The target is a bacterial nucleotidyltransferase domain protein, and the sequence used here may cover just one domain of it.

Target sequence: MNRLEELNQELSRILDVLVNSYHPEKIILFGSLVNGHVHAFSDIDLIVVKESDKNFYERLEEVVLLTMPNVGTDILVYTPDEFEVIKGRLFFEKEVLEKGKVIYSVH

The site combines a helical face rich in hydrophobic side chains with a neighbouring patch of strands and loops that carries several acidic groups. A 79-residue minibinder lies across it, making contact through two helices.

Starting binder: SEELEKLFKEFRDFLKQFAKLIPRVLKKVIERFKESGNTDPAVLREQLRKAFRSLMRIFRRPVRFFKGEFKEIVERLKQ

The two are predicted to dock like this:
């Protein structure tokens, strides 16, 4: 199985787990998998928007334990309020908002 | 500058919190393994490896975000 197929298969598994067990509001795929520059060490890069009373680090803990990724995977979890704030950061705007792809949304 | 001080404070706080996160996640992996009733040490080793690998990959992304913000601020200050 080539790297692109491996990443897409793992992305599908992780997406299924997040949608069905974590119930986020939105998931955004960004990085090499969206941009088509996939190589042997490429990662899955996800932004998850999820309403939560837990802090940023507790949310990271939850998703790592829930998904246990089989490939290099970056999952960052922001609340809707935090997401609105981070949208103003230049790097986030350029790499996530402009280049990323919303792959799941409840509305 | 005020922007750089704020950025470095944010990065320092991230490092402190992330350093606490690593052992907490690994302990929970061990706890879940014990609760599952599985006794195969190869299974535990693999679960610990996956969790640690994921945390290290997650660590790299915020570092790249902070580097990007730092570069942009420095470029504005040169103008």
């Amino acid at each position: 199985m080539n790297r692109l197929e491996e990443l897409n298969q793992e992305l599908s598994r992780i997406l299924d787990v997040l949608v069905n067990s974590y119930h986020p509001e939105k998931i955004i795929l960004f990085g090499s998998l969206v941009n088509g520059h996939v190589h042997a060490f490429s990662d899955i890069d996800l932004i998850v928007v999820k309403e939560s009373d837990k802090n940023f680090y507790e949310r990271l803990e939850e998703v790592v334990l829930l998904t246990m990724p089989n490939v290099g995977t970056d999952i960052l979890v922001y609340t809707p309020d935090e997401f609105e704030v981070i949208k103003g950061r230049l790097f986030f705007e350029k790499e996530v908002l402009e280049k990323g792809k919303v792959i799941y949304s409840v509305h | 500058s005020e922007e750089l001080e704020k950025l470095f404070k944010e990065f320092r706080d991230f490092l402190k919190q992330f350093a606490k996160l690593i052992p907490r996640v690994l302990k929970k992996v061990i706890e879940r393994f014990k609760e599952s009733g599985n006794t195969d040490p190869a299974v535990l080793r693999e679960q610990l490896r996956k969790a640690f690998r994921s945390l290290m990959r997650i660590f790299r992304r915020p570092v790249r975000f902070f580097k990007g913000e730092f570069k942009e601020i420095v470029e504005r200050l040169k103008q």

The binder's first helix runs along target residues Tyr57, Leu60, Glu61 and Leu65. Its second passes from the target's Met68 loop, over Asp43, Asp45 and Asp74, to Leu90 and Phe91. Each mutant is made from and compared with the current lead, which at first is this starting binder. All structures and binding effects here come from computation, not from experiment.

Would R61T hurt the binder's grip on the target?

Result: No, it is predicted to improve it. In the second helix, binder Arg61 forms salt bridges with target Asp45 and Asp74 and rests against Phe30. Threonine trades these for a hydrogen bond to Asp74 and contact with target Leu76. A compact polar side chain may fit here more easily than arginine's bulky head, even without its charge. This mutant becomes the current lead.

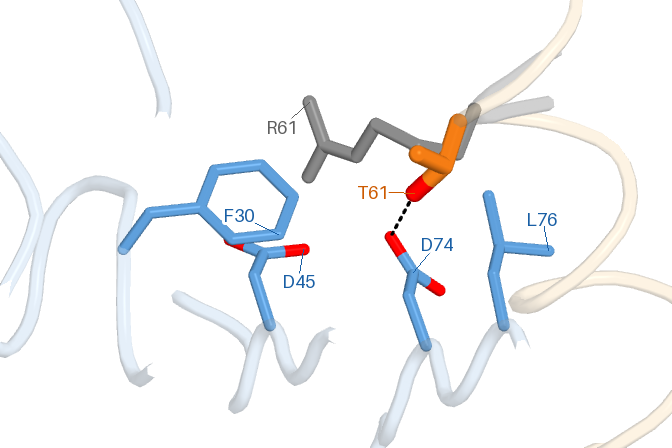
R61T beside target Phe30, Asp45, Asp74 and Leu76, with the old side chain gray, the new one orange and target residues blue. Throughout, dashed lines are the polar contacts of just the one model drawn; a bond that most other predictions lack is treated as absent in the text.

Which direction does predicted binding move with E10D+R76I?

Result: Downward. Binder Glu10, in the first helix, pairs with target Arg89, while aspartate, one carbon shorter, apparently cannot reach. Binder position 76 makes no lasting contact as either arginine or isoleucine. The lost salt bridge is a plausible cause, though the two substitutions cannot be judged separately.

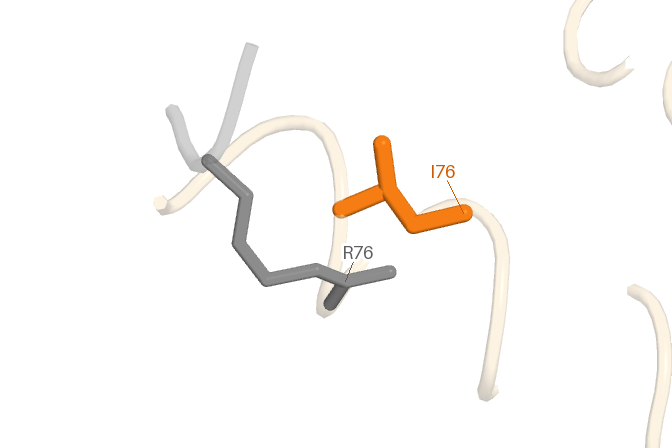
R76I, with the old binder laid onto the new pose and no target residue near enough to draw.

What is the verdict on E10K+R24S?

Result: Detrimental to modelled binding. Lysine at binder position 10 cannot pair with the positive target Arg89. Further along the first helix, Ser24 offers target Glu61 a hydrogen bond where Arg24 offers a salt bridge. Either lost charge pair could explain the decline.

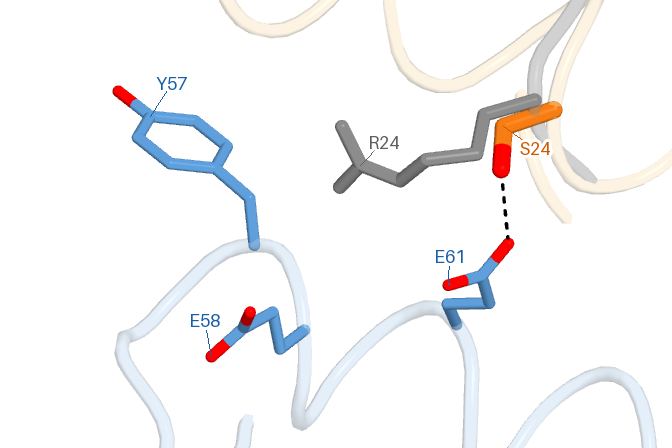
R24S with target Tyr57, Glu58 and Glu61.

Would K28N loosen the binder's hold?

Result: Yes, binding is expected to weaken. Binder Lys28 lays its long chain against target Glu61 and Leu65 and pairs its charged tip with Glu61. Asparagine manages only a hydrogen bond to that glutamate, and binder Val25 also parts from Leu65. Reach and positive charge both seem useful here.

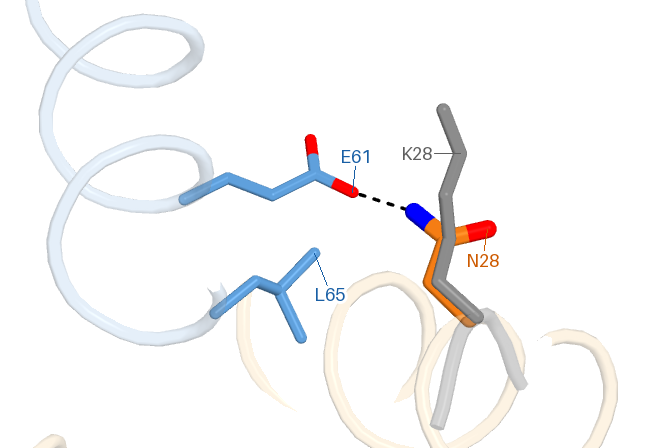
K28N with target Glu61 and Leu65.

Which way does binding go with E10D+R57P?

Result: Sharply downward in the prediction. Binder Asp10 again loses the link to target Arg89. In the second helix, Pro57 still touches target Gly72 but gives up arginine's salt bridge to Asp43. Proline also lacks the backbone hydrogen that a helix relies on, so it may distort this stretch.

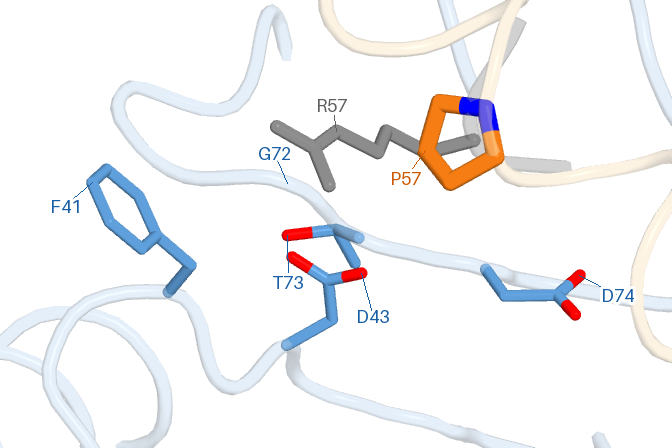
R57P with target Phe41, Asp43, Gly72, Thr73 and Asp74.

And the verdict on K50W?

Result: Detrimental, as computed. Binder Lys50, in the second helix, hydrogen-bonds to target Asn70. Tryptophan leans on Pro69 and Asn70 instead, and binder Arg53 loses its hydrogen bonds to their backbone. This target loop seems better served by polar partners than by a large ring.

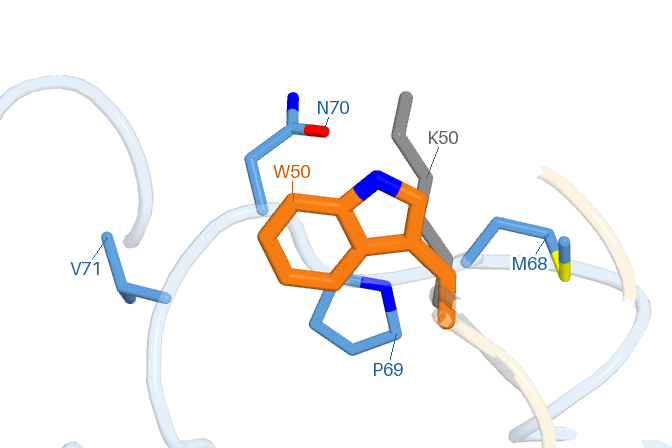
K50W beside the target loop from Met68 to Val71.

Would V29W+R60K weaken the grip?

Result: No, predicted binding holds about steady. Binder Val29 only grazes target Leu65, whereas tryptophan reaches Val64, Met68 and Pro69. Meanwhile, lysine at binder position 60 drops arginine's salt bridge to target Asp43, which binder Arg53 picks up. Gains and losses may cancel, and neither substitution is kept.

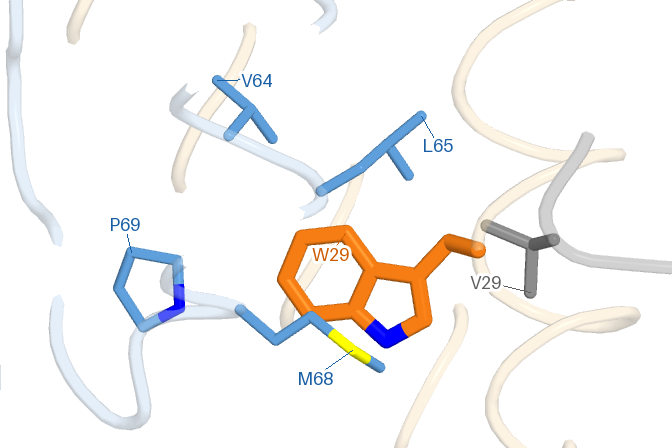
V29W with target Val64, Leu65, Met68 and Pro69.

Where does L55G take modelled binding?

Result: Downward. Binder Leu55 only brushes target Val64, so glycine removes little direct contact. Yet binder Arg32 also stops resting against target Leu65, and binder Ile58 against target Asp74. Glycine's flexibility may unsettle the second helix and the residues around it.

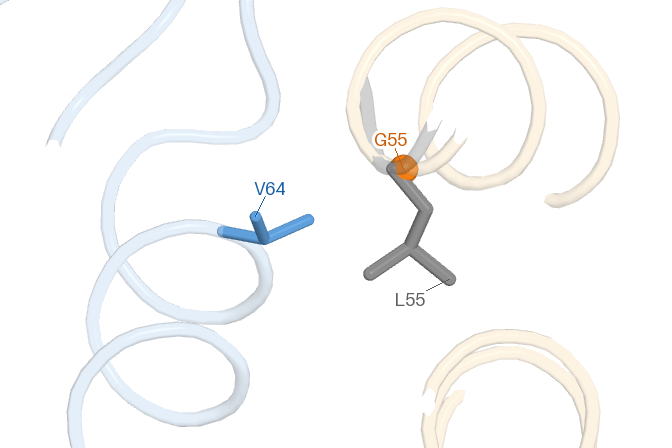
L55G with target Val64.

What is the call on R53Y+E72M?

Result: Neutral for predicted binding. Binder Arg53 hydrogen-bonds to the backbone of target Pro69 and Asn70, while tyrosine merely skims Gly72. At binder position 72, methionine exchanges a salt bridge with target Lys94 for broader packing across Leu90, Phe91 and Lys94. One change may offset the other, and the current lead still carries only R61T.

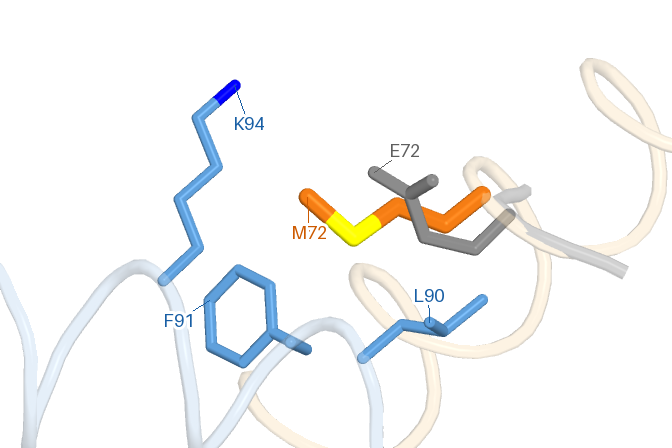
E72M with target Leu90, Phe91 and Lys94.

Would R57L+G68A hurt the binder's hold?

Result: No, it is expected to strengthen it. Binder Leu57 loses arginine's salt bridge to target Asp43, but stays against Asp43 and Gly72 and adds Thr73. Binder Ala68 sets a methyl group on target Phe91, which glycine hardly reaches, and may also steady the second helix. Either could be responsible, and both join the current lead.

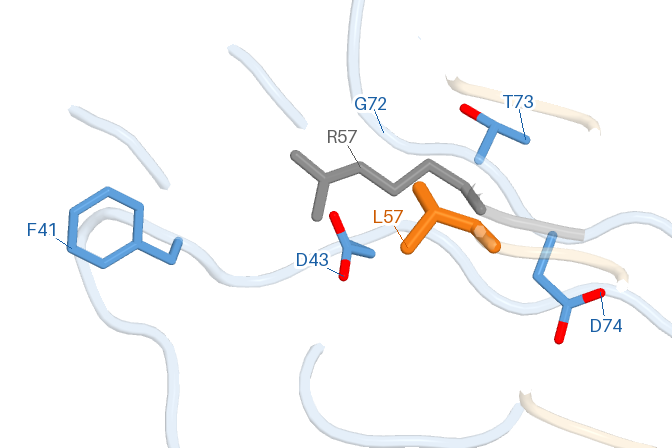
R57L with target Phe41, Asp43, Gly72, Thr73 and Asp74.

Which direction does computed binding move with F14R+R64K?

Result: Steeply downward. Binder Phe14 lies against target Tyr57; arginine abandons that contact and brings a positive charge close to target Arg89. At binder position 64, lysine leaves target Phe91 for a salt bridge with Asp45. The new charge pair probably cannot make up for the repulsion and the lost contacts with aromatic rings.

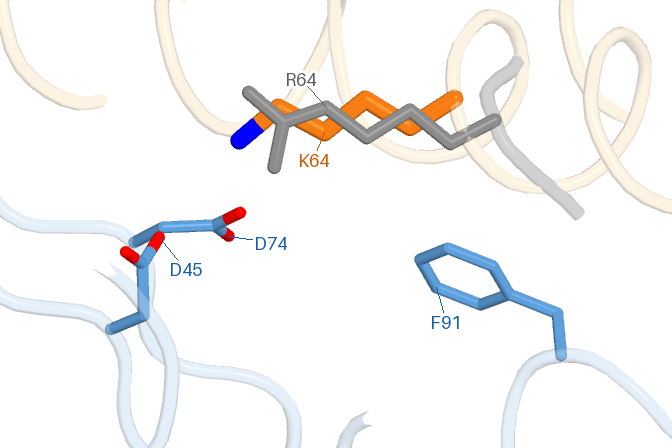
R64K with target Asp45, Asp74 and Phe91.

What is the verdict on R24Y+E69M?

Result: Strongly detrimental in the prediction. Binder Arg24 pairs with target Glu61, and binder Glu69 sits against target Arg89, but neither replacement finds a stable partner. The whole binder shifts, and its first helix loses contacts with target Tyr57, Leu60 and Glu61. One or both charged residues may help hold it in register.

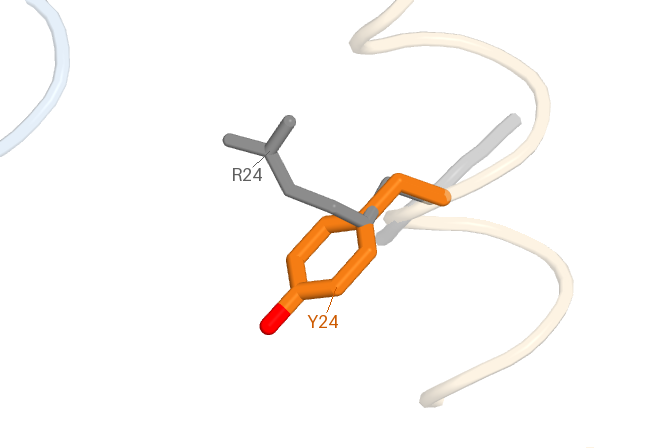
R24Y, with the old binder overlaid on the new pose and no target residue within drawing range.

Would E10K+R53K cost the binder some grip?

Result: Yes, modelled binding weakens. Binder Glu10 has no steady partner in the current lead, but lysine there puts a like charge near target Arg89. Binder Lys53 loses arginine's backbone hydrogen bonds and packing along the target loop from Pro69 to Gly72. Keeping the charge at position 53 does not keep its contacts.

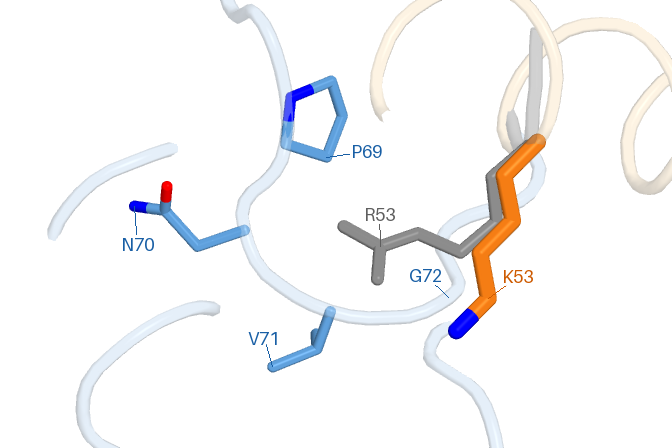
R53K with target Pro69, Asn70, Val71 and Gly72.

Which way does predicted binding go with P62V+R64L?

Result: Upward, by a large margin. Direct contacts explain little: binder Val62 just grazes target Phe56 and Leu76, where proline has no lasting contact, and binder Leu64 touches target Phe91 less than arginine does. Removing proline may let the second helix settle better, and binder Arg60 does gain a salt bridge to target Asp74. Neither substitution is tested alone, and both enter the current lead.

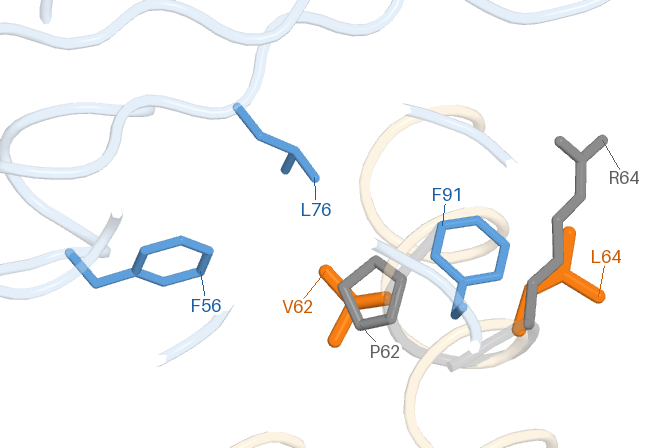
P62V+R64L with target Phe56, Leu76 and Phe91.

How does L57N fare?

Result: Neutral, as modelled. Like leucine, binder Asn57 lies against target Gly72, Thr73 and Asp74, though it lets go of Asp43. The two side chains are similar in size, which suggests that this position does not have to be hydrophobic. The current lead keeps leucine.

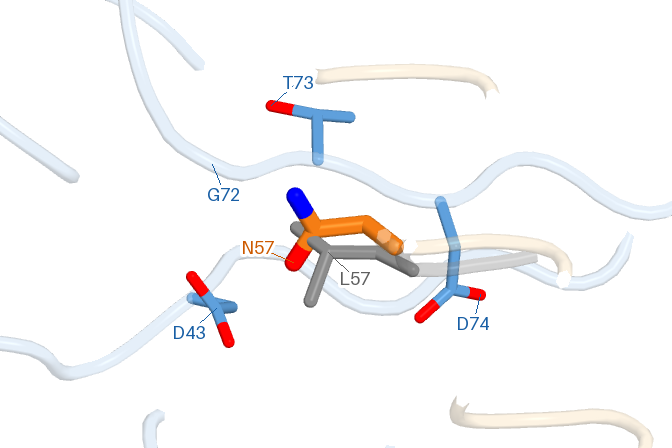
L57N with target Asp43, Gly72, Thr73 and Asp74.

Would T61K hurt binding?

Result: No, it is predicted to stay about level. Binder Lys61 keeps contact with target Phe30 and swaps threonine's hydrogen bond to Asp74 for a salt bridge with Asp45. However, binder Arg60 loses its own bridges to both aspartates, so the neighbouring positive charges may be competing for one acidic patch. Threonine stays.

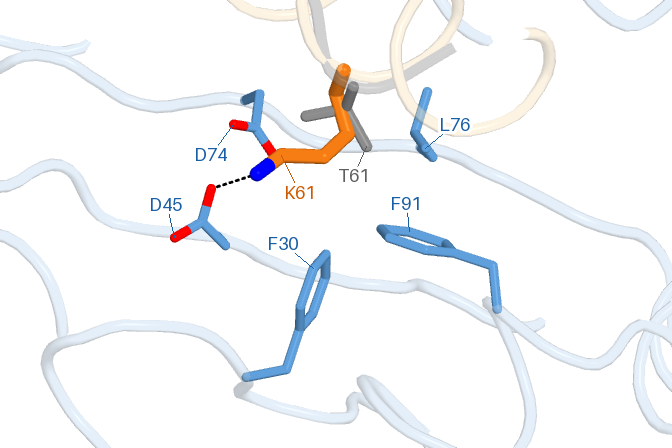
T61K with target Phe30, Asp45, Asp74, Leu76 and Phe91.

Where does computed binding move with R32T+L55I?

Result: Far downward. Binder Arg32 rests on target Leu65 and hydrogen-bonds to its backbone, and threonine does neither. Binder Ile55 loses leucine's light touch on target Val64. The binder shifts, giving up first-helix contacts with target Tyr57 and Leu60. A lost anchor may be the cause, although both new side chains also branch near the backbone, which helices tend to disfavor. Neither is kept.

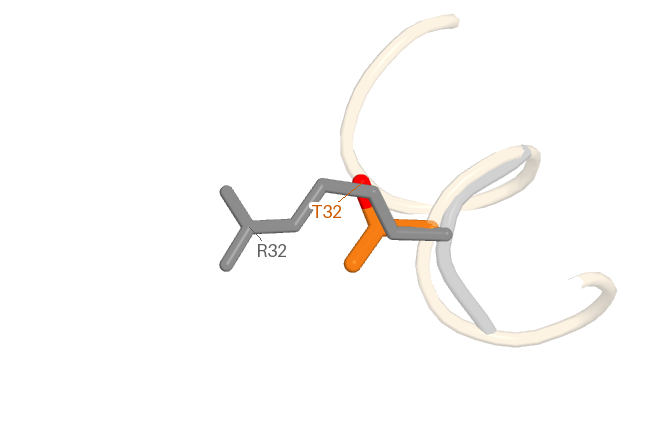
R32T, with the old binder laid over the new pose and no target residue close enough to show.

The best design overall is R57L+T61 in its central stretch, with P62V, R64L and G68A just beyond, or R57L+R61T+P62V+R64L+G68A in full. It is predicted to bind far better than the starting binder, and its interface is modelled with confidence.

Final binder: SEELEKLFKEFRDFLKQFAKLIPRVLKKVIERFKESGNTDPAVLREQLRKAFRSLMLIFRTVVLFFKAEFKEIVERLKQ

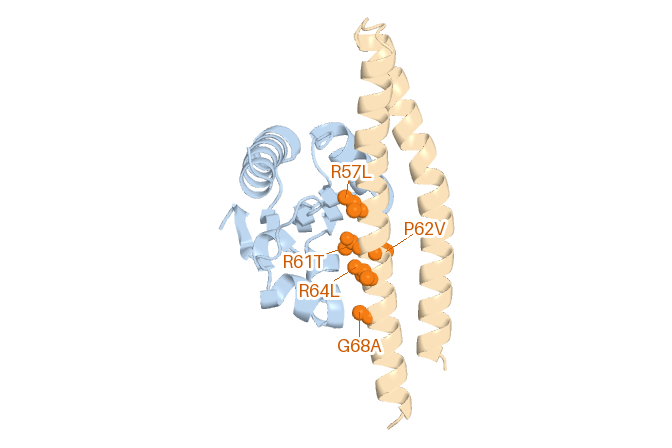
The final complex, with the target pale blue, the binder pale orange and side chains that differ from the start as orange spheres.

So what does this target want? On the binder's first helix, the predictions favor hydrophobic Phe14, Leu21 and Val25 along target Tyr57, Leu60 and Leu65. They also favor long, positive side chains: binder Arg24 and Lys28 for target Glu61, and binder Arg32 for the backbone of target Leu65.

On the second helix, they favor the hydrogen-bond donors Lys50 and Arg53 facing the target's Pro69 and Asn70, Ile58 against target Leu60 and Leu76, and Arg60 at the acidic patch. Binder position 57 accepts leucine or asparagine, and position 61 threonine or lysine. Binder Phe65 and Ala68 cover target Phe91, while binder Glu69 pairs with target Arg89.

The predictions argue against proline or glycine within the second helix, a bulky ring at binder position 50, positive charges at binder positions 10 and 14 near target Arg89, and shortening the side chains that reach target Glu61 and Leu65.